Changing a nanobody against a Segatella PP2C family phosphatase

A glutamate projects from a helix of the target, offering a negative charge in a site that also includes aliphatic side chains, polar groups and a short stretch of strand. The target is a PP2C family protein-serine/threonine phosphatase from Segatella, possibly a single domain of it, and the binder is a nanobody. All structures and binding outcomes here were computed, and none was measured.

Target sequence: MIDIKYCSQKGLCDTNQDFILCKQLQDGSCIAILADGMGGLQYGEIAAATVAQSIYKILAEHNSVDIRELLAKAFEQADIAVADKCKELCCKMGAAVTVLYIKDDTAYYAWQGNVRLYYKKEKGIHQLTEDHQKEGDNCTFLTRCVNGRGFRNPISIQETKISDMDLLFLCTDG

Starting nanobody: DVQLQASGGGSVQAGGSLRLSCVASQNLSLFVLGGWYRQVPGSQRERVALIYDDDTDYAGSVEGRFTISRDNAKNSIYLQMNNLKPEDSAVYYCRAAGRGDYWGQGTQVTVSS

Computed backbone of the complex, before any changes:
């Protein structure tokens, strides 16, 4: 089984709003989720945890073989959970998130935002995800996230074979 | 308003144990996130342990040695600290967060070599 590593870049941002979840399921599949919260101090942390936990619960309790459909459902449930927290706390919050689901020799990955999934193969490092963001003059803006307000476009979901990869890792843009 | 009172700090030899307690003036089930943080003078406050619903998260430096728990009947959040090291010496602050963000006053932990 390939190693999964997590890193959080400590640029100009506080990485305390990250939430990392990594679990192995009964069938030997592995789930890794990295969420990067957005909002005020407590709201970013709450959003990241809410998104990661909601996704994991759907992935862990399923009996479906269609992992792509399961990932789409998991993101929909995470969005509902954030909407509920927003109503409960009377605030706006959200998170960028990337989910990695490994079954057999296939990695399924789904994301909203700029949490990146990379793989390493021999001497190269390659990004599997594509950032949902736009560049401004001196800043970067997310164009997609999980914030309880629905998804304008279908969730980004991809799969790839991992048998010739040395390492997979998730990374925030911190 | 919500008051958090932290206690259980003290001086202990390396390898020893302490249990920190944080008692809230309101029902802890009203808060989404509970936690323990620590700070040494001249450094930023660092996250030690979080509890969110039934899930927990720990800083790498304390994982396997510290355990966070919550007792809603006693309105309390606890941090069990085992196998203490001198680098664990700090003021420990508890936190409860939801619609508001509340912090305890801190309790000093001092670990001697």
């Amino acid at each position: 089984m390939i190693d999964i590593k997590y890193c959080s870049q400590k640029g100009l941002c506080d990485t305390n709003q990250d939430f990392i979840l990594c679990k192995q399921l009964q069938d030997g599949s592995c789930i890794a989720i990295l969420a990067d919260g957005m909002g005020g101090l407590q709201y970013g942390e709450i959003a990241a945890a809410t998104v990661a936990q909601s996704i994991y619960k759907i992935l862990a309790e399923h009996n479906s073989v269609d992992i792509r459909e399961l990932l789409a459902k998991a993101f929909e449930q995470a969005d509902i959970a954030v909407a509920d927290k927003c109503k409960e706390l009377c605030c706006k919050m959200g998170a960028a998130v990337t989910v990695l689901y490994i079954k057999d020799d296939t990695a399924y990955y789904a994301w909203q935002g700029n949490v990146r999934l990379y793989y390493k193969k021999e001497k190269g490092i390659h990004q599997l995800t594509e950032d949902h963001q736009k560049e401004g003059d001196n800043c970067t803006f997310l164009t997609r996230c999980v914030n309880g307000r629905g998804f304008r476009n279908p969730i980004s979901i991809q799969e790839t074979k991992i048998s010739d990869m040395d390492l997979l890792f998730l990374c925030t843009d911190g | 308003d919500v008051q958090l009172q932290a206690s259980g700090g003290g001086s202990v030899q390396a390898g020893g144990s302490l249990r920190l307690s944080c008692v809230a003036s309101q029902n802890l089930s009203l808060f989404v996130l509970g936690g323990w943080y620590r700070q040494v003078p001249g450094s930023q406050r660092e996250r030690v342990a979080l509890i969110y619903d039934d899930d927990t998260d720990y800083a790498g430096s304390v994982e396997g040695r510290f355990t966070i728990s919550r007792d809603n009947a006693k309105n309390s959040i606890y941090l069990q600290m085992n196998n203490l090291k001198p680098e664990d010496s700090a003021v420990y602050y508890c936190r409860a967060a939801g619609r508001g963000d509340y912090w305890g006053q801190g309790t000093q932990v001092t670990v001697s070599s």

Residues are numbered sequentially along each chain, without an antibody numbering scheme. In the starting model that glutamate, target E45, formed salt bridges with binder R47 in the framework and R95 in CDR3, and a hydrogen bond with framework Y37. The binder's CDR1 lay against target I46, K85 and L89, its CDR2 against A49, T50 and Q53, and its CDR3 against Q42, Y43, L89 and C90. Each trial changed the binder and was compared with the parent, the best design up to that point.

The first trial, R95S/G98E in CDR3, probably cost affinity, according to the prediction. Binder R95 had paired with target E45, while G98 had only grazed Q42, Y43, I46 and L89. The variant could not be placed reliably on the target, so its contacts were unknown. Serine cannot replace the arginine's charge, and glutamate adds bulk and charge near hydrophobic residues, so either change could have been responsible.

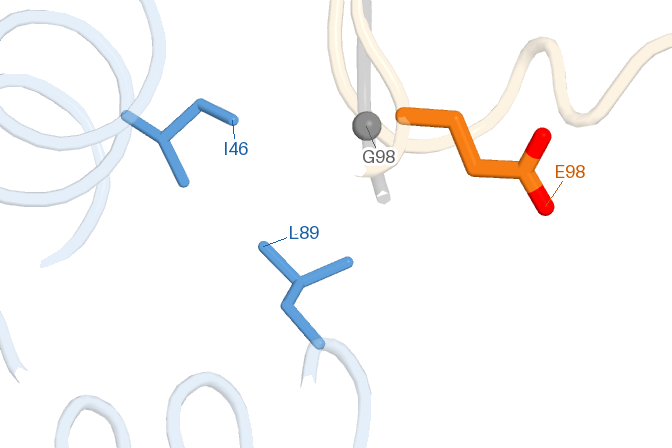
G98E, with the variant laid onto the earlier design's pose near target I46 and L89, showing the old side chain in gray, the new one in orange and target residues in blue. The close-ups each come from a single predicted structure, whose polar contacts are dashed; the text counts only contacts that most of the models share.

The Y52F/R95D variant was predicted to associate less readily than the parent. Binder Y52, in CDR2, had rested against target A49, T50 and Q53 and made a hydrogen bond to T50. Phenylalanine keeps the ring without its hydroxyl, and aspartate at 95 would present a negative charge to target E45. With no dependable pose for the variant, the two effects could not be separated.

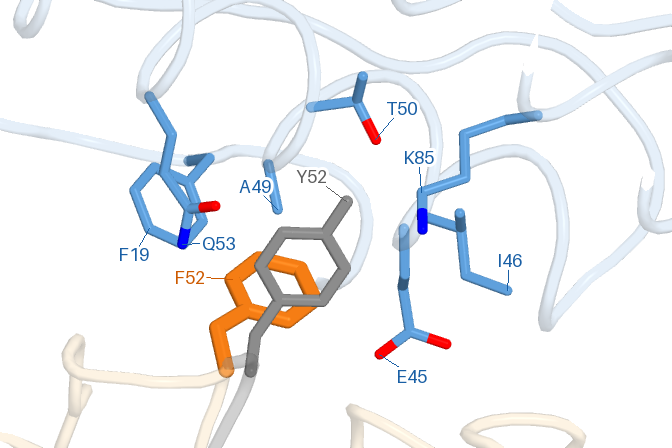
Y52F, with the variant laid onto the earlier design's pose among target F19, E45, I46, A49, T50, Q53 and K85.

With Y52D/R95S, the modelled hold on the target was looser, and again the placement was uncertain. The pair removed both the ring that had covered target A49 and T50 and the positive charge that had met E45. Loss of R95 was common to all the trials so far, which made it a suspect, although it had never been changed alone.

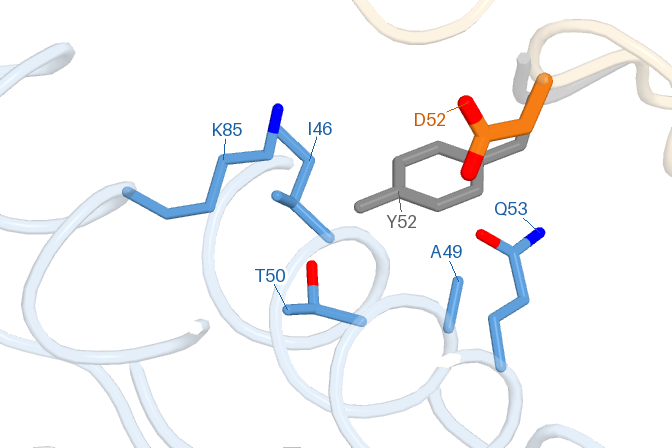
Y52D, with the variant laid onto the earlier design's pose beside target I46, A49, T50, Q53 and K85.

For R95K/R99Q, the computed result was a likely loss of affinity. Binder R99 had touched target L89 and C90 and used its backbone to hydrogen bond with Y43. No trustworthy pose emerged, even though lysine preserved the charge at 95. Lysine may have lacked the reach or bonding geometry of arginine, or the shorter glutamine at 99 may have given up useful contact.

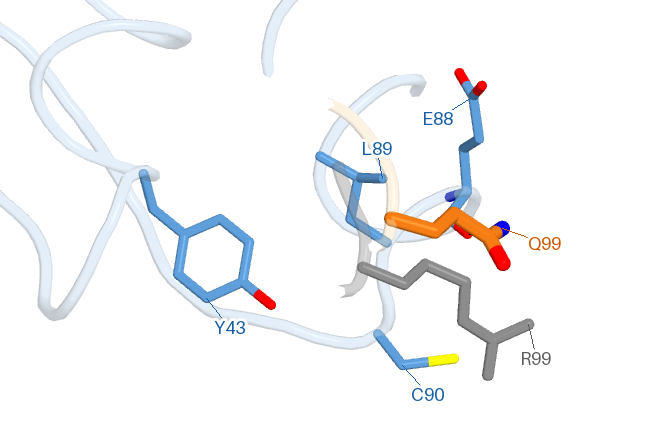
R99Q, shown with target Y43, E88, L89 and C90.

D55L, in CDR2, gave a variant expected to associate far more readily than the parent. The aspartate had touched only target Q53, whereas the leucine also reached F19 and L21 on the strand. Elsewhere, binder R47 gained a salt bridge with target D18, and binder D53 came to rest against target Q53 and hydrogen bond with it. The likely explanation was that a nonpolar side chain could bury the hydrophobic surface of F19 and L21, where a carboxylate would be costly to strip of water. D55L was carried forward.

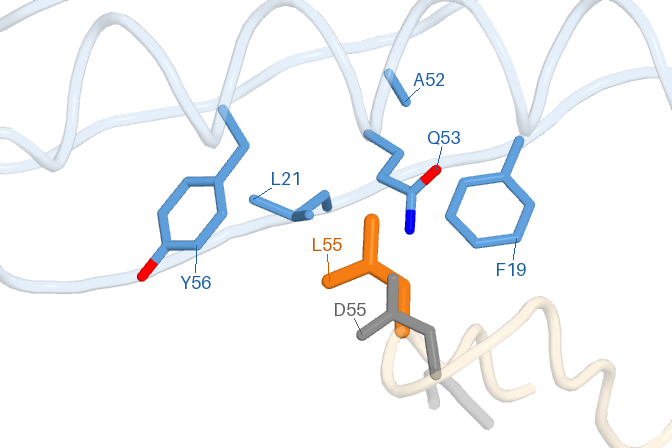
D55L, shown with target F19, L21, A52, Q53 and Y56.

L33H, in CDR1, made the predicted grip much looser. The leucine had lain against target I46, and the histidine variant had no reliable pose. A polar, flat imidazole may have fitted poorly beside the isoleucine or disturbed the shape of the loop, but the contacts could not distinguish these possibilities. L33 stayed.

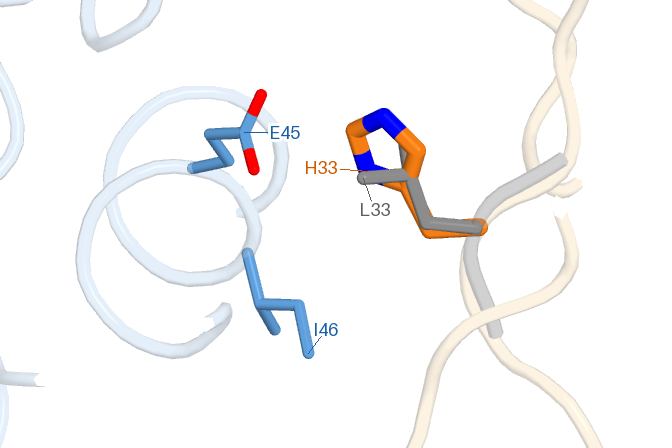
L33H, shown with target E45 and I46.

R95N was computed to be a probable loss in affinity. The arginine's salt bridge with target E45 disappeared, and the shorter, neutral asparagine made no lasting contact with the target. This trial isolated position 95 and supported the inference that a long, positive side chain suited it. It did not show how much the companion changes had contributed to the earlier losses.

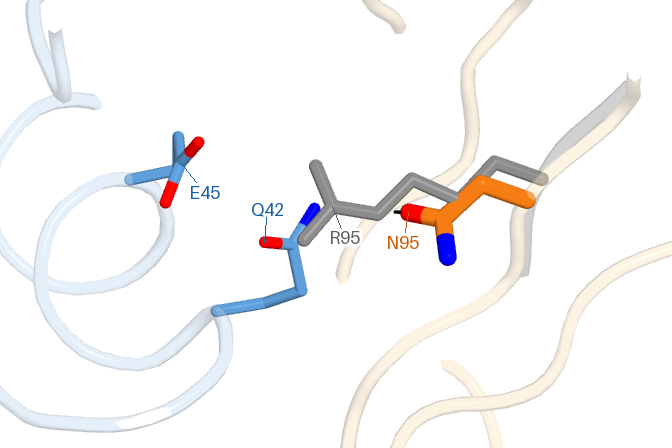
R95N, shown with target Q42 and E45.

The D53T variant, altered in CDR2, was modelled as associating less readily. Binder D53 had both hydrogen bonded with target Q53 and nestled against it, while threonine kept only the hydrogen bond. The branched side chain may have fitted the glutamine less closely, so preserving a bond was not enough to preserve the outcome. The parent kept its aspartate.

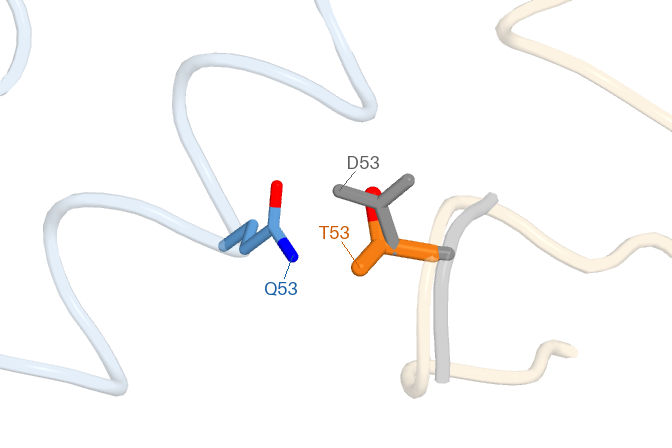
Binder change D53T, shown with target Q53.

D57S, also in CDR2, tightened the predicted hold. The aspartate had touched target F19 and hydrogen bonded to the backbone of I20, but it sat close to the like charge of target D18. Serine kept both useful contacts without that charge, so relief of repulsion was a plausible cause. Binder L55 also gained contact with target A52, and the design improved despite losing the salt bridge between binder R47 and target D18. D57S joined D55L in the parent.

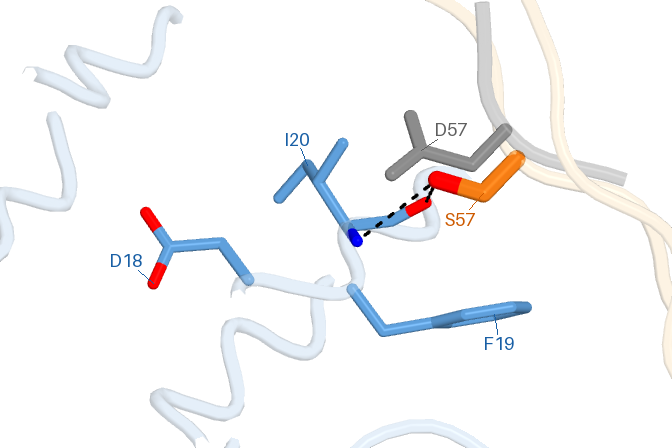
D57S, shown with target D18, F19 and I20.

The CDR1 pair V32D/G34L brought a likely gain in computed affinity. Valine at 32 had contacted target I46 and K85. Aspartate kept those contacts and added a salt bridge with K85, though it also lay near the negative E88. Neither glycine nor leucine at 34 touched the target consistently, so any effect there was presumably indirect, perhaps through the shape of the loop.

The surrounding contacts shifted as well. Binder Y52 reached target F19, while binder L33 left I46, L55 left A52, and R47 lost a hydrogen bond to the backbone of N16. The new salt bridge was an attractive explanation, but neither change was tested alone, and they were carried forward together.

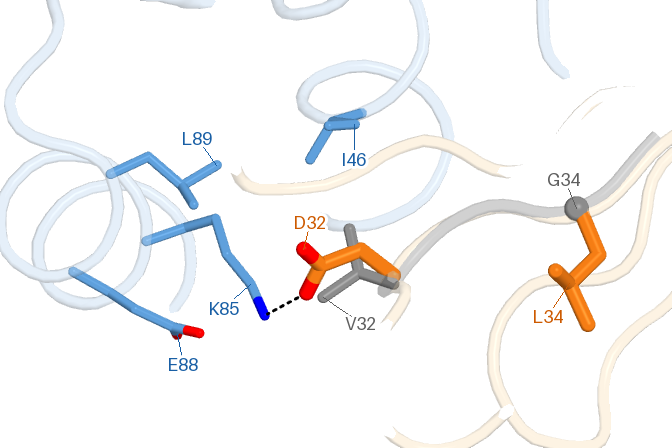
V32D/G34L, shown with target I46, K85, E88 and L89.

The S57F variant was predicted to associate far less readily than the parent. Phenylalanine touched target F19 and I20 but lost the hydrogen bond to the I20 backbone that both serine and aspartate had made. Binder L50 and Y52 also lost contact with F19, suggesting that the large ring displaced its neighbors. Contacts gained by binder L33 with I46, Y37 with E45 and R47 with D18 did not compensate. The position appeared to need a small polar group despite its aromatic neighbor, and S57 was retained.

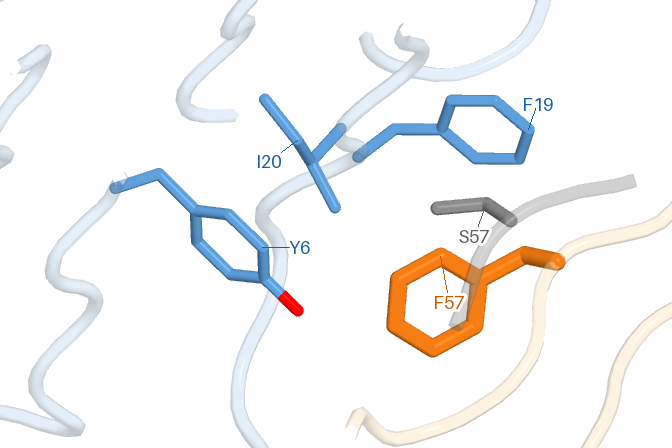
S57F, shown with target Y6, F19 and I20.

Y52T left the modelled hold neither clearly tighter nor looser. The tyrosine had spanned target F19, A49, T50 and Q53, with a hydrogen bond to T50. Threonine kept the F19 contact and hydrogen bonded with Q53, while binder D53 lost its own bond to that residue. The ring's broad coverage therefore seemed dispensable in this parent. With no gain from the change, Y52 remained.

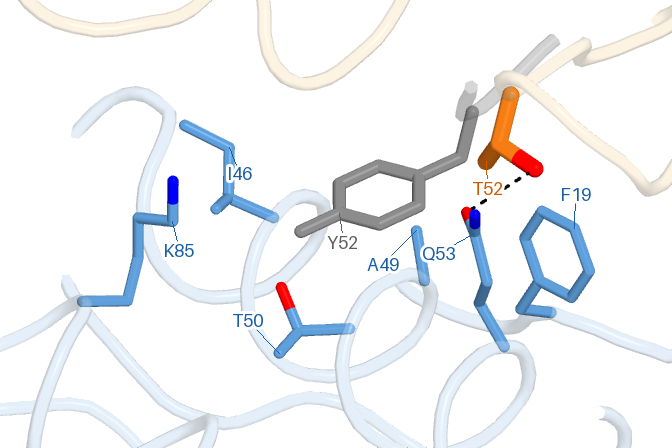
Y52T, shown with target F19, I46, A49, T50, Q53 and K85.

L55I probably made no real difference to predicted affinity. Leucine by now contacted target F19, L21, Q53 and Y56, and isoleucine touched all of these as well as A52. The patch seemed to reward an aliphatic side chain of this size, with little preference for where it branched. The parent kept leucine.

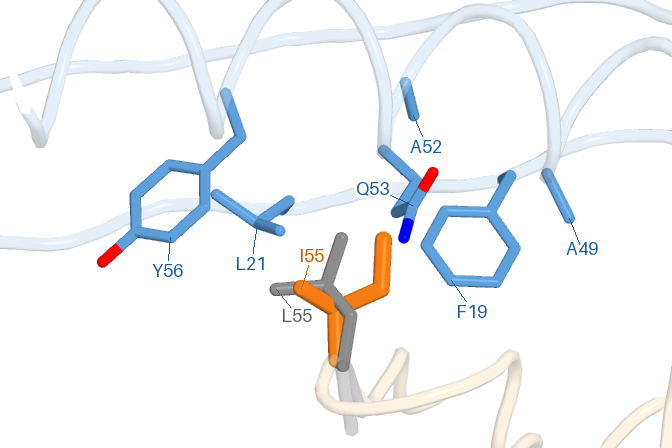
L55I, shown with target F19, L21, A49, A52, Q53 and Y56.

With D32G/D101K, the binder was expected to associate less readily. Glycine at 32 gave up the contacts with target I46 and K85, including the salt bridge. In CDR3, lysine at 101 touched target Q42 as aspartate had and added a hydrogen bond to its backbone, but binder A97 lost contact with Q42, and G98 and R99 lost their backbone hydrogen bonds to it. Binder L33 regained I46. The loss could have arisen in either loop, and neither change was kept.

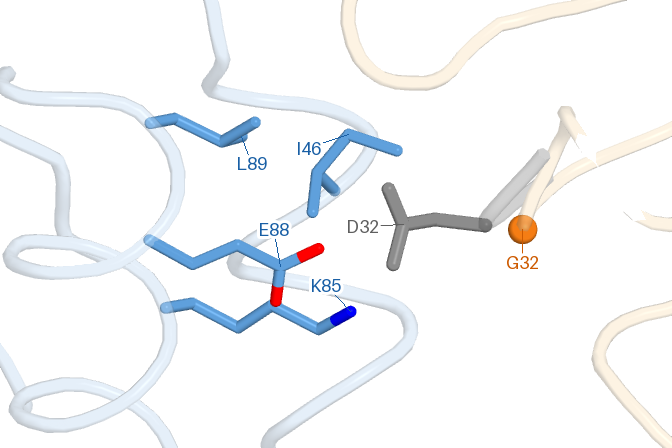
D32G, shown with target I46, K85, E88 and L89.

Y52H had little effect on the computed grip. Histidine stayed against target F19, A49 and Q53 but lost the tyrosine's contact and hydrogen bond with T50. As with threonine, the result suggested that this bond contributed little overall, and the parent was unchanged.

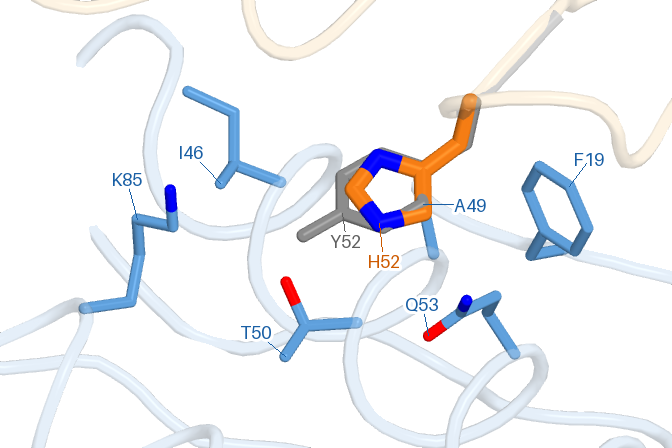
Y52H, shown with target F19, I46, A49, T50, Q53 and K85.

The best design overall was V32D/G34L/D55L/D57S. It was predicted to bind far better than the starting nanobody, and its interface was modelled with confidence.

Final nanobody: DVQLQASGGGSVQAGGSLRLSCVASQNLSLFDLLGWYRQVPGSQRERVALIYDDLTSYAGSVEGRFTISRDNAKNSIYLQMNNLKPEDSAVYYCRAAGRGDYWGQGTQVTVSS

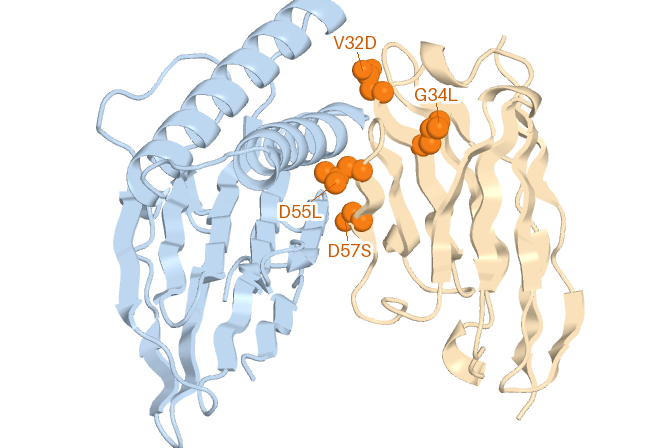
The whole final complex, with the target in pale blue, the binder in pale orange and the side chains that differ from the start as orange spheres.

Against this target, the predictions favored an aliphatic side chain, leucine or isoleucine, at binder position 55 to cover target F19 and L21. They favored a small, neutral polar residue at 57 to hydrogen bond with the I20 backbone without opposing D18, and arginine at 95 to pair with E45. Leucine was preferred to histidine at 33, and aspartate to threonine at 53, beside target Q53. Aspartate at 32, facing target K85, was favored together with leucine at 34, although their separate contributions remained unknown. Position 52 accepted tyrosine, threonine or histidine. The predictions argued against a carboxylate at 55 or 57, a bulky ring at 57 and removal of the arginine at 95, and, less certainly, against disturbing the CDR3 contacts around target Q42.